# Shaping a nanobody against a Thoeris anti-defense 2-like protein

The target is a Thoeris anti-defense 2-like domain-containing protein from Lactobacillaceae, and the sequence used may be just one domain of it.

Target sequence: MNFGKAIEALKQGYKVARKGWNGKNQYIQYIPSKILNKQLKHDEKYTFSDVLAIKTSNDVIQVGWLATQTDMLAQDWEILPAMAIN

The binder is a nanobody of 114 residues, numbered sequentially along the chain rather than by an antibody scheme.

Starting design: DVQLQESGGGLVQAGGSLRLSCAASGSLDDFIVTGWWRQAPGKEREFVARITFNGYTDLADSVKGRFTISIDSAENTLALQMNRLKPEDTAVYYCFADAFDSYWGQGTQVTVSS

Structure prediction before any mutation:
Amino acid sequence: MNFGKAIEALKQGYKVARKGWNGKNQYIQYIPSKILNKQLKHDEKYTFSDVLAIKTSNDVIQVGWLATQTDMLAQDWEILPAMAIN
Amino acid sequence: DVQLQESGGGLVQAGGSLRLSCAASGSLDDFIVTGWWRQAPGKEREFVARITFNGYTDLADSVKGRFTISIDSAENTLALQMNRLKPEDTAVYYCFADAFDSYWGQGTQVTVSS
């Protein structure tokens, strides 16, 4: 699917990845501000907004994913299935 | 830590219905995705249904049209309504919840007799 469809899937709560990442176990996830503000509890006057995050192949979650022009023009986006069992 | 507890399992004749519930120790609103997986004897766990924080649902093809997933916000429970049950639906059903980490319930047995 194209990038526009990938963004709509993210807003619905699905994880997306590019097929060209070749099973790197890397995906993009939409994180609602409510979850961020609750999980990262703070008393400051600022709040988190909604964000996109990338889970990297090294098991790091980077909050604030920056799509490249190549990512935005890609047509190999796919929705990932539900998480595997431990 | 979040704890999940399933209920509503049991023995039912083919064609019958069951409603599974999952209670969480924390608010279900804290998760991006909640849902159900199942494991039949001698098989790997398989996806059954999920519901996202935005209310979107997805079901495995094998249960589409027969199962419905929902959240009862007032009771803070996740539900799976299972209709037109078949013997192949026999499994242990697990509740799961996912945000940064994944959490699993202990499972509830569903047995469908012919």
């Amino acid at each position: 699917m194209n990038f526009g469809k990938a963004i709509e899937a993210l807003k619905q709560g699905y994880k997306v990845a590019r097929k060209g990442w070749n099973g790197k176990n890397q995906y993009i996830q939409y994180i609602p501000s409510k979850i961020l503000n609750k999980q990262l509890k703070h008393d400051e006057k600022y709040t988190f907004s909604d964000v996109l995050a990338i889970k990297t192949s090294n098991d790091v979650i980077q909050v604030g994913w920056l799509a490249t022009q190549t990512d935005m023009l890609a047509q190999d986006w796919e929705i990932l299935p539900a998480m595997a069992i431990n | 830590d979040v704890q999940l507890q399933e209920s509503g399992g049991g023995l039912v004749q083919a064609g019958g219905s069951l409603r599974l519930s999952c209670a969480a120790s924390g608010s279900l609103d804290d998760f991006i995705v909640t849902g159900w997986w199942r494991q039949a004897p001698g098989k790997e766990r398989e996806f059954v249904a999920r519901i996202t924080f935005n209310g979107y649902t997805d079901l495995a093809d094998s249960v589409k049209g027969r199962f419905t997933i929902s959240i009862d916000s007032a009771e803070n429970t996740l539900a799976l309504q299972m209709n037109r049950l078949k013997p192949e639906d026999t499994a242990v059903y697990y509740c799961f919840a996912d945000a940064f980490d994944s959490y699993w319930g202990q499972g509830t047995q569903v047995t469908v007799s012919s």

The site on the target takes in the stretch from Lys11 to Lys15, a strand carrying Tyr27, Gln29 and Ile31, and the neighboring Pro32. It extends to a helix bearing Ile35, Lys38 and Gln39, to Ile61 on another strand, and to the tail from Ala82 to Ile85.

All structures and binding outcomes here are computer predictions, not measurements. Each round mutates the baseline, meaning the best design so far, and is compared with it.

1. Would D30S, F53W and N54Y be predicted to mature affinity? No, they erode it. In the starting design, the binder's Asp30 forms a salt bridge with target Lys38, its Phe53 rests on target Gly13, Tyr30 and Pro32, and its Asn54 hydrogen-bonds to the backbone of target Lys11. The variant has no reliable pose. Lost charge or added bulk could be responsible, and the starting design stays.

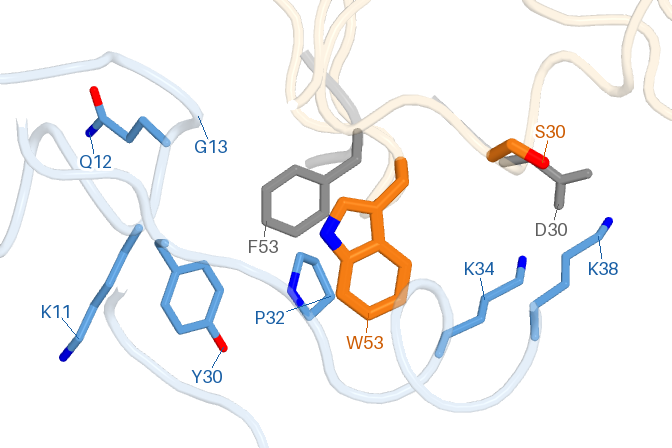
F53W and D30S near target Gly13, Tyr30, Pro32 and Lys38, with old side chains gray, new ones orange and target residues blue. Throughout, dashed lines are the polar contacts of just the one model drawn; the text follows the consensus of the predictions, so the two can differ.

2. Would T52V, Y56K and F100Y strengthen the binder's grip? Yes, predicted binding strengthens, and this becomes the baseline. Binder Phe100 lay against target Ile31, Leu36 and Gln39. Tyr100 keeps Ile31, reaches Ile61 and makes backbone hydrogen bonds with target Tyr27 and Gln29. The binder's Val52 and Lys56 touch less of target Gln12 to Tyr14 than their predecessors, but its Arg50 gains a bond to the Gln12 backbone. Better seating of CDR3 may outweigh the losses, though no mutation is tested alone.

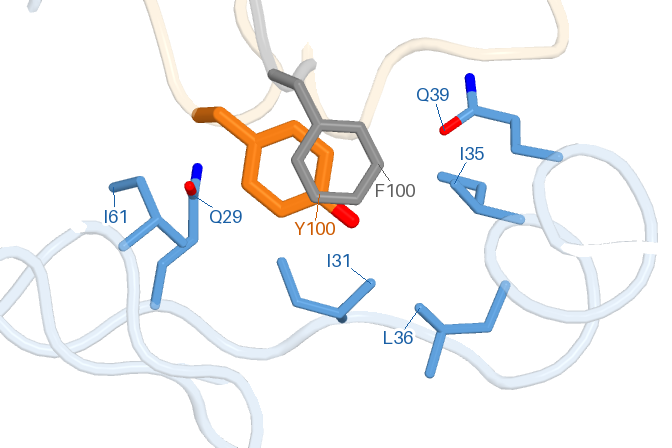
F100Y beside target Gln29, Ile31, Leu36, Gln39 and Ile61.

3. Could I32M, R50L and D98F cost the binder some grip? Yes, the predicted grip loosens sharply, and no dependable pose remains. In the baseline, binder Arg50 hydrogen-bonds to target Gln12 and Tyr14, while binder Asp98 pairs with target Lys15 and bonds to Gln29. Leucine and phenylalanine side chains can do neither, a plausible cause. The binder's Ile32, which sat on target Gln29, Ile31 and Pro32, changes too.

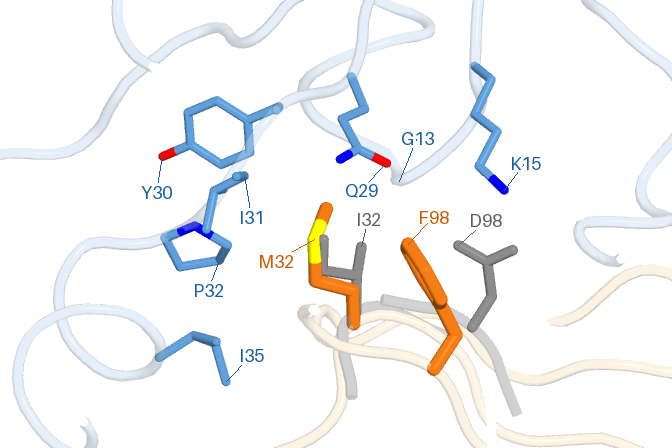
I32M and D98F with target Lys15, Gln29, Ile31 and Pro32.

4. What is the expected outcome of I32L, V52N and F53Y? Probably diminished binding. Binder Asn52 adds hydrogen bonds to target Gln12, and binder Tyr53 bonds to the target's Lys11 backbone while leaving its Tyr30. Binder Leu32 trades target Gln29 and Ile31 for Gly13 and Ile35. Meanwhile the binder's Arg50 loses its bond to the Gln12 backbone and its Tyr100 leaves target Ile61, so the new bonds seem to come at the expense of established contacts.

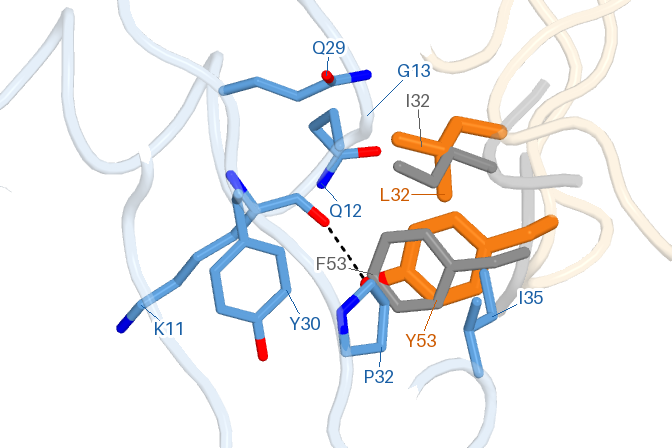
I32L and F53Y among target Lys11, Gly13, Tyr30, Pro32 and Ile35.

5. If the F96D variant were built, would it outbind the baseline? Probably not; it is predicted to fall short. The binder's Phe96, at the base of CDR3, lies against target Met83, and with aspartate there the model cannot place the binder with confidence. A small charged group is likely a poor partner for methionine, and the ring may also support the loop.

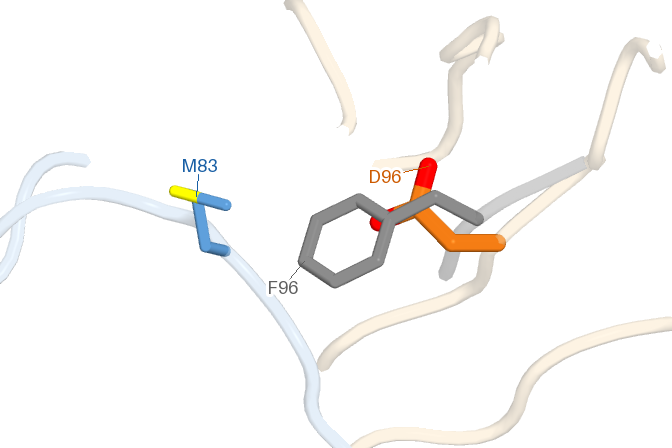
F96D next to target Met83.

6. How do S27Q, R50K and D58G affect affinity? Predicted affinity decreases. Binder Lys50 reproduces arginine's contacts with target Gln12 and Tyr14. However, binder Gln27 drops the hydrogen bond that serine made to target Lys38, and binder Gly58 gives up a light touch on Tyr14. These losses may explain the decline, although the lysine cannot be cleared.

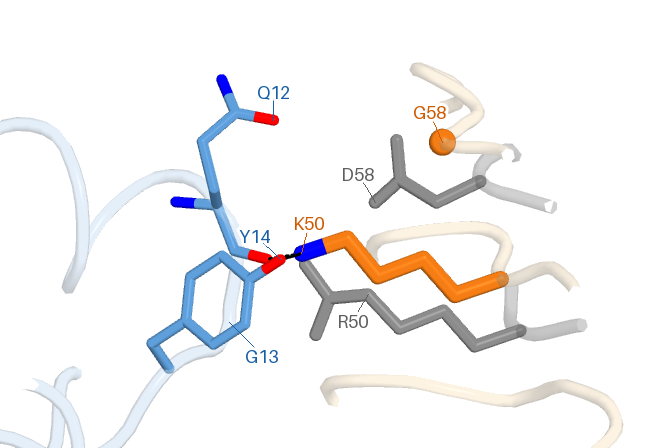
R50K and D58G by target Gln12, Gly13 and Tyr14.

7. Would D29V, V52H and F53M count as affinity-maturing? No, they erode predicted affinity severely, leaving the pose uncertain. The binder's Asp29 only grazed target Ile35 and Lys38, but its Val52 sat on target Gln12 and its Phe53 on target Tyr30 and Pro32. A bulkier histidine beside a flexible methionine may spoil the fit of CDR2.

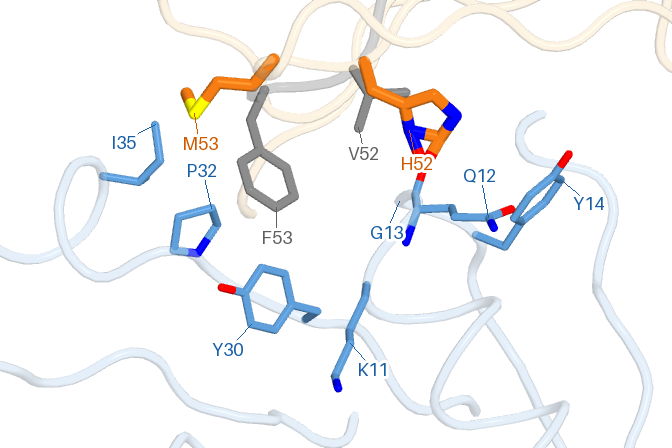
V52H and F53M facing target Gln12, Tyr30 and Pro32.

8. Would D29G, R50K and F96K strengthen the hold on the target? No, the predicted hold is much weaker, with no trustworthy pose. Binder Lys50 kept its contacts in round 6, and binder Asp29 is peripheral. Suspicion therefore falls on the binder's position 96, where a charge again replaces the ring that covered target Met83, though the three effects cannot be separated.

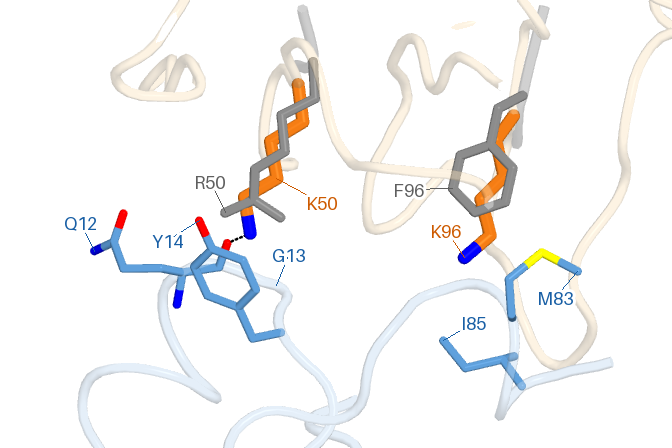
R50K and F96K with target Gln12, Tyr14 and Met83.

9. Could F31Y, I32L and F53Y loosen the grip? Yes, the modelled grip loosens. Binder Tyr31 brushes target Ile35 as phenylalanine did, and binder Tyr53 keeps target Tyr30 and Pro32 while adding Ile35. Binder Asp30 even gains a backbone bond to target Gln39. As in round 4, however, binder Leu32 leaves target Gln29 and Ile31, which may matter more than these gains.

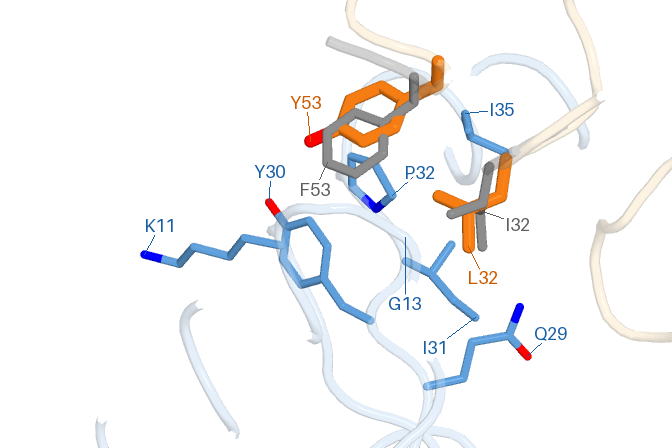
I32L and F53Y around target Gln29, Tyr30, Ile31, Pro32 and Ile35.

10. What should be expected from I32H, V33L and F53V? Probably greatly diminished binding, and the model settles on no pose. The binder's Ile32, Val33 and Phe53 together covered target Gly13 and the run from Gln29 to Pro32. Adding polarity at the first, enlarging the second and shrinking the third probably disrupts a close fit.

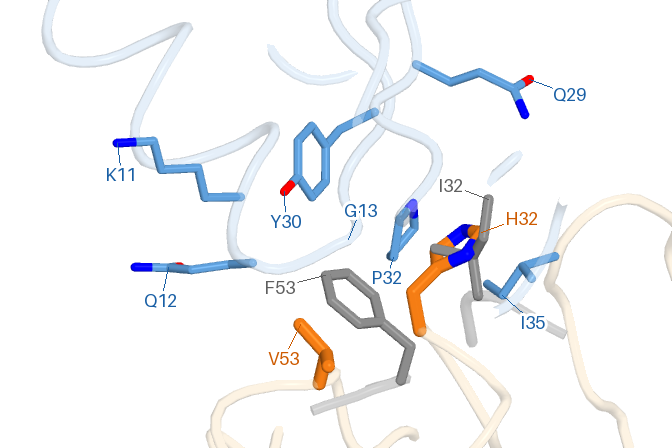
I32H and F53V near target Gly13, Gln29, Tyr30 and Pro32.

11. Would a D101Y variant beat the baseline at binding? Probably not; the prediction puts it behind. Binder Asp101 had no lasting contact, whereas tyrosine reaches target Ile61, and the binder gains further contacts with target Gln12, Ala82 and Met83. The contacts do not explain the decline.

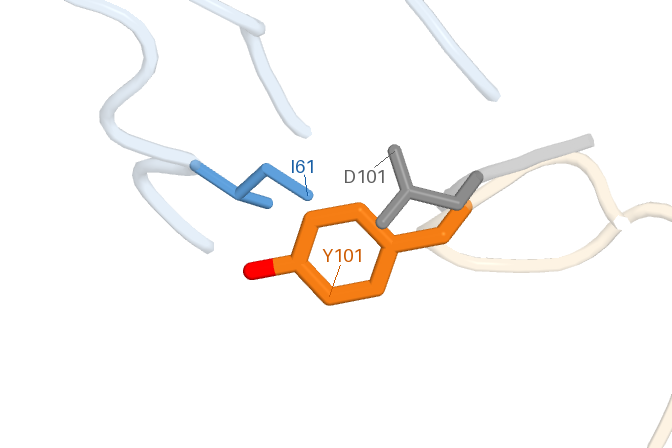
D101Y beside target Ile61.

12. What do D30W, V33G and S102L do to affinity? Computed affinity decreases steeply, and no convincing pose is found. Tryptophan cannot keep binder Asp30's salt bridge to target Lys38, and glycine removes the binder's Val33 side chain from target Gly13. Either could be costly. Binder Ser102 only skimmed target Lys15 and Met83.

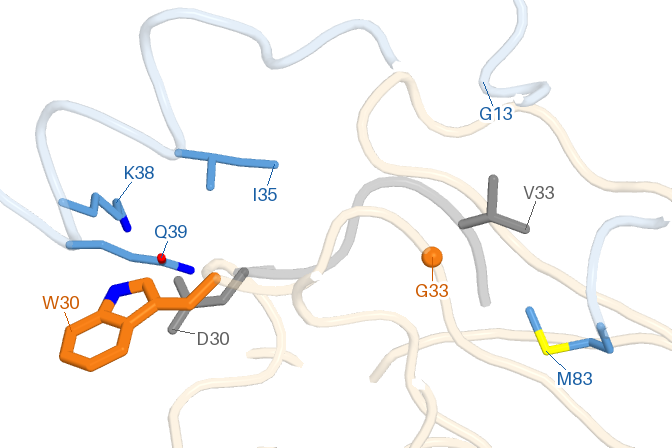
D30W and V33G with target Gly13, Ile35 and Lys38.

13. Would F31Y, I32V and T34V mature affinity? Yes, predicted affinity improves, and all three enter the baseline. Binder Val32 keeps target Gln29, which leucine abandoned, but lets go of target Ile31 and Pro32. Binder Tyr31 still just brushes target Ile35, binder position 34 remains out of steady contact, and binder Phe96 slips off target Met83. The contacts do not account for the gain; a better-settled CDR1 is one possibility.

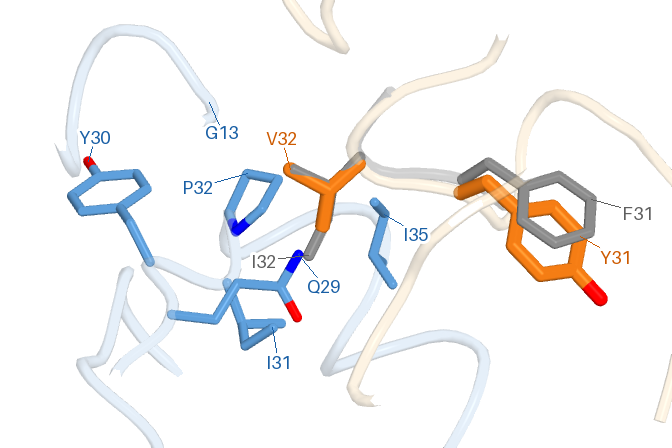
I32V and F31Y by target Gln29, Ile31, Pro32 and Ile35.

14. Would V33A, R50N and L59I strengthen binding? No, they are predicted to weaken it greatly, and the pose becomes unreliable. Asparagine is probably too short to replace binder Arg50 against target Gln12 and Tyr14, and alanine offers target Gly13 less surface than binder Val33 did. Binder Leu59 had no regular contact to lose.

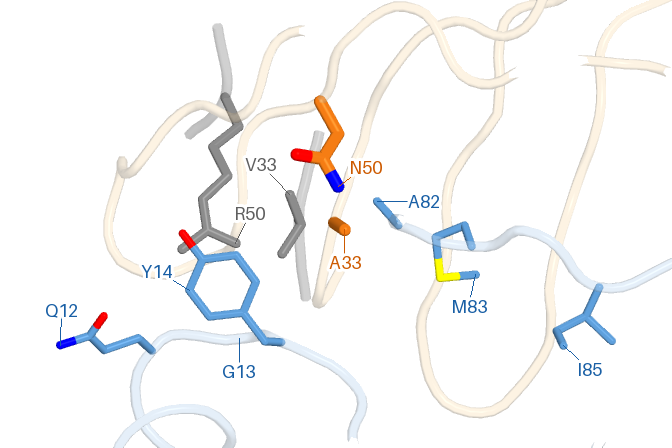
R50N and V33A near target Gln12, Gly13 and Tyr14.

15. Could D101Y, made on the present baseline, cost some grip? Yes, the predicted grip loosens greatly. Binder Asp101 lightly touched target Lys15 and Tyr27, while tyrosine finds no steady partner. Despite gains elsewhere, binder Tyr100 loses backbone bonds to those same two residues and binder Asp98 loses its bond to target Gln29. Aspartate may help shape CDR3, which would also fit round 11.

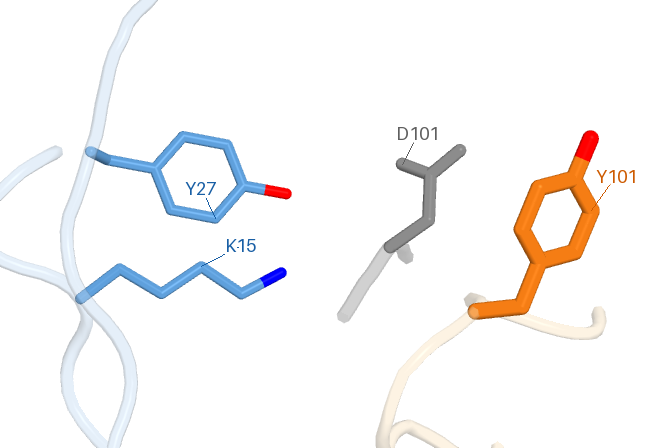
D101Y with target Lys15 and Tyr27.

16. What is the likely outcome of D29E, Y100G and S102V? Probably far poorer binding, with no credible pose. The binder's Asp29 and Ser102 were marginal contacts. Its Tyr100, by contrast, lay on target Ile31, Gln39 and Ile61 and made backbone bonds with Lys15, Tyr27 and Gln29. Glycine removes the ring and makes the loop more flexible, so it is the likeliest cause.

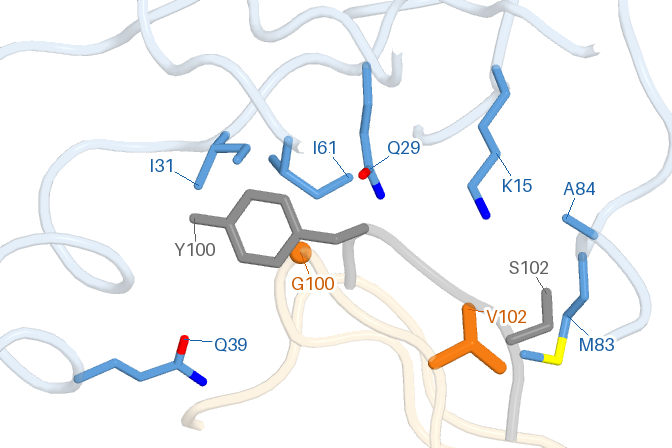
Y100G and S102V among target Lys15, Gln29, Ile31, Gln39 and Ile61.

17. If built, would a variant with S27T, D30T and Y100R outdo the baseline? Probably not; it is predicted to fall far short and has no secure pose. Binder Ser27 hardly met target Lys38, but D30T removes the salt bridge to it. Y100R also brings a charge to the nonpolar surface of target Ile31 and Ile61, so two anchors are probably harmed together.

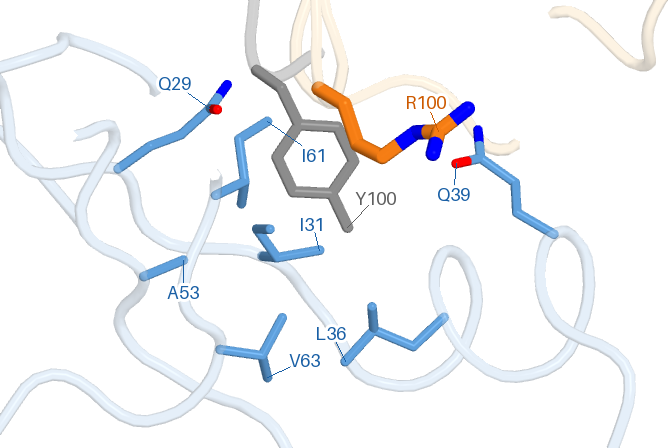
Y100R facing target Ile31, Leu36, Gln39 and Ile61.

18. How does A99L affect affinity? Predicted affinity increases, and the mutation is kept. Binder Ala99 scarcely reached target Gln29, whereas leucine nestles against target Ile31 and Ile35, apparently filling spare nonpolar space. The binder's Phe96 also regains target Met83, its Arg45 meets target Ile85, and its Phe53 meets target Lys11. As the only mutation, A99L earns the credit.

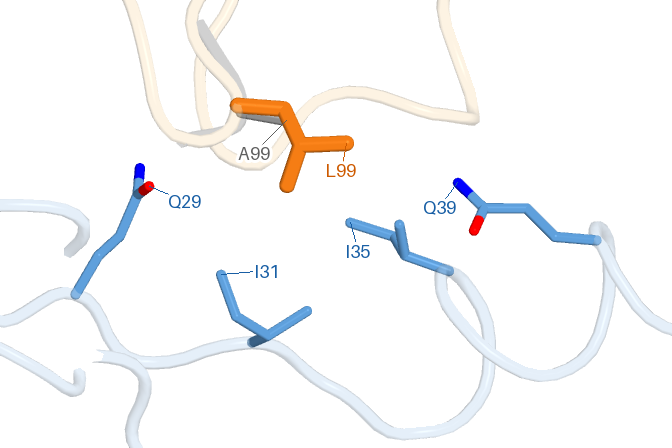
A99L beside target Gln29, Ile31, Ile35 and Gln39.

The best design is the one from round 18, carrying F31Y, I32V, T34V, T52V, Y56K, A99L and F100Y. It is predicted to bind far better than the starting design, with a confidently modelled interface.

Final design: DVQLQESGGGLVQAGGSLRLSCAASGSLDDYVVVGWWRQAPGKEREFVARIVFNGKTDLADSVKGRFTISIDSAENTLALQMNRLKPEDTAVYYCFADLYDSYWGQGTQVTVSS

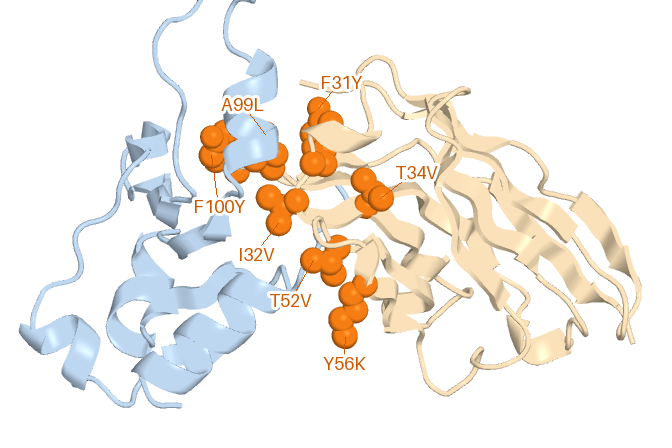
The final complex, with the target pale blue, the binder pale orange and side chains that differ from the start as orange spheres.

So what does this target want? The predictions favor a CDR3 that covers the target's Ile31, Ile35 and Ile61 with nonpolar surface, using leucine at binder position 99 and tyrosine at 100, whose backbone also bonds to the target's strands. They favor acids opposite the target's lysines: binder Asp30 for Lys38 and Asp98 for Lys15.

Elsewhere, the preferred binder has a long hydrogen-bond donor, Arg50, reaching target Gln12 and Tyr14, and Phe53 over target Tyr30 and Pro32. Compact valines at binder positions 32, 33 and 52 meet target Gln29, Gly13 and Gln12, while binder Trp37, Arg45 and Phe96 hold the target's tail. Many of these preferences are inferred from grouped mutations.

The clearest things to avoid, each tested alone, are aspartate at binder position 96 and tyrosine at 101. The predictions also lean against removing the salt bridges, shortening Arg50 or stripping the ring from Tyr100, and they do not favor extra contacts that displace these anchors.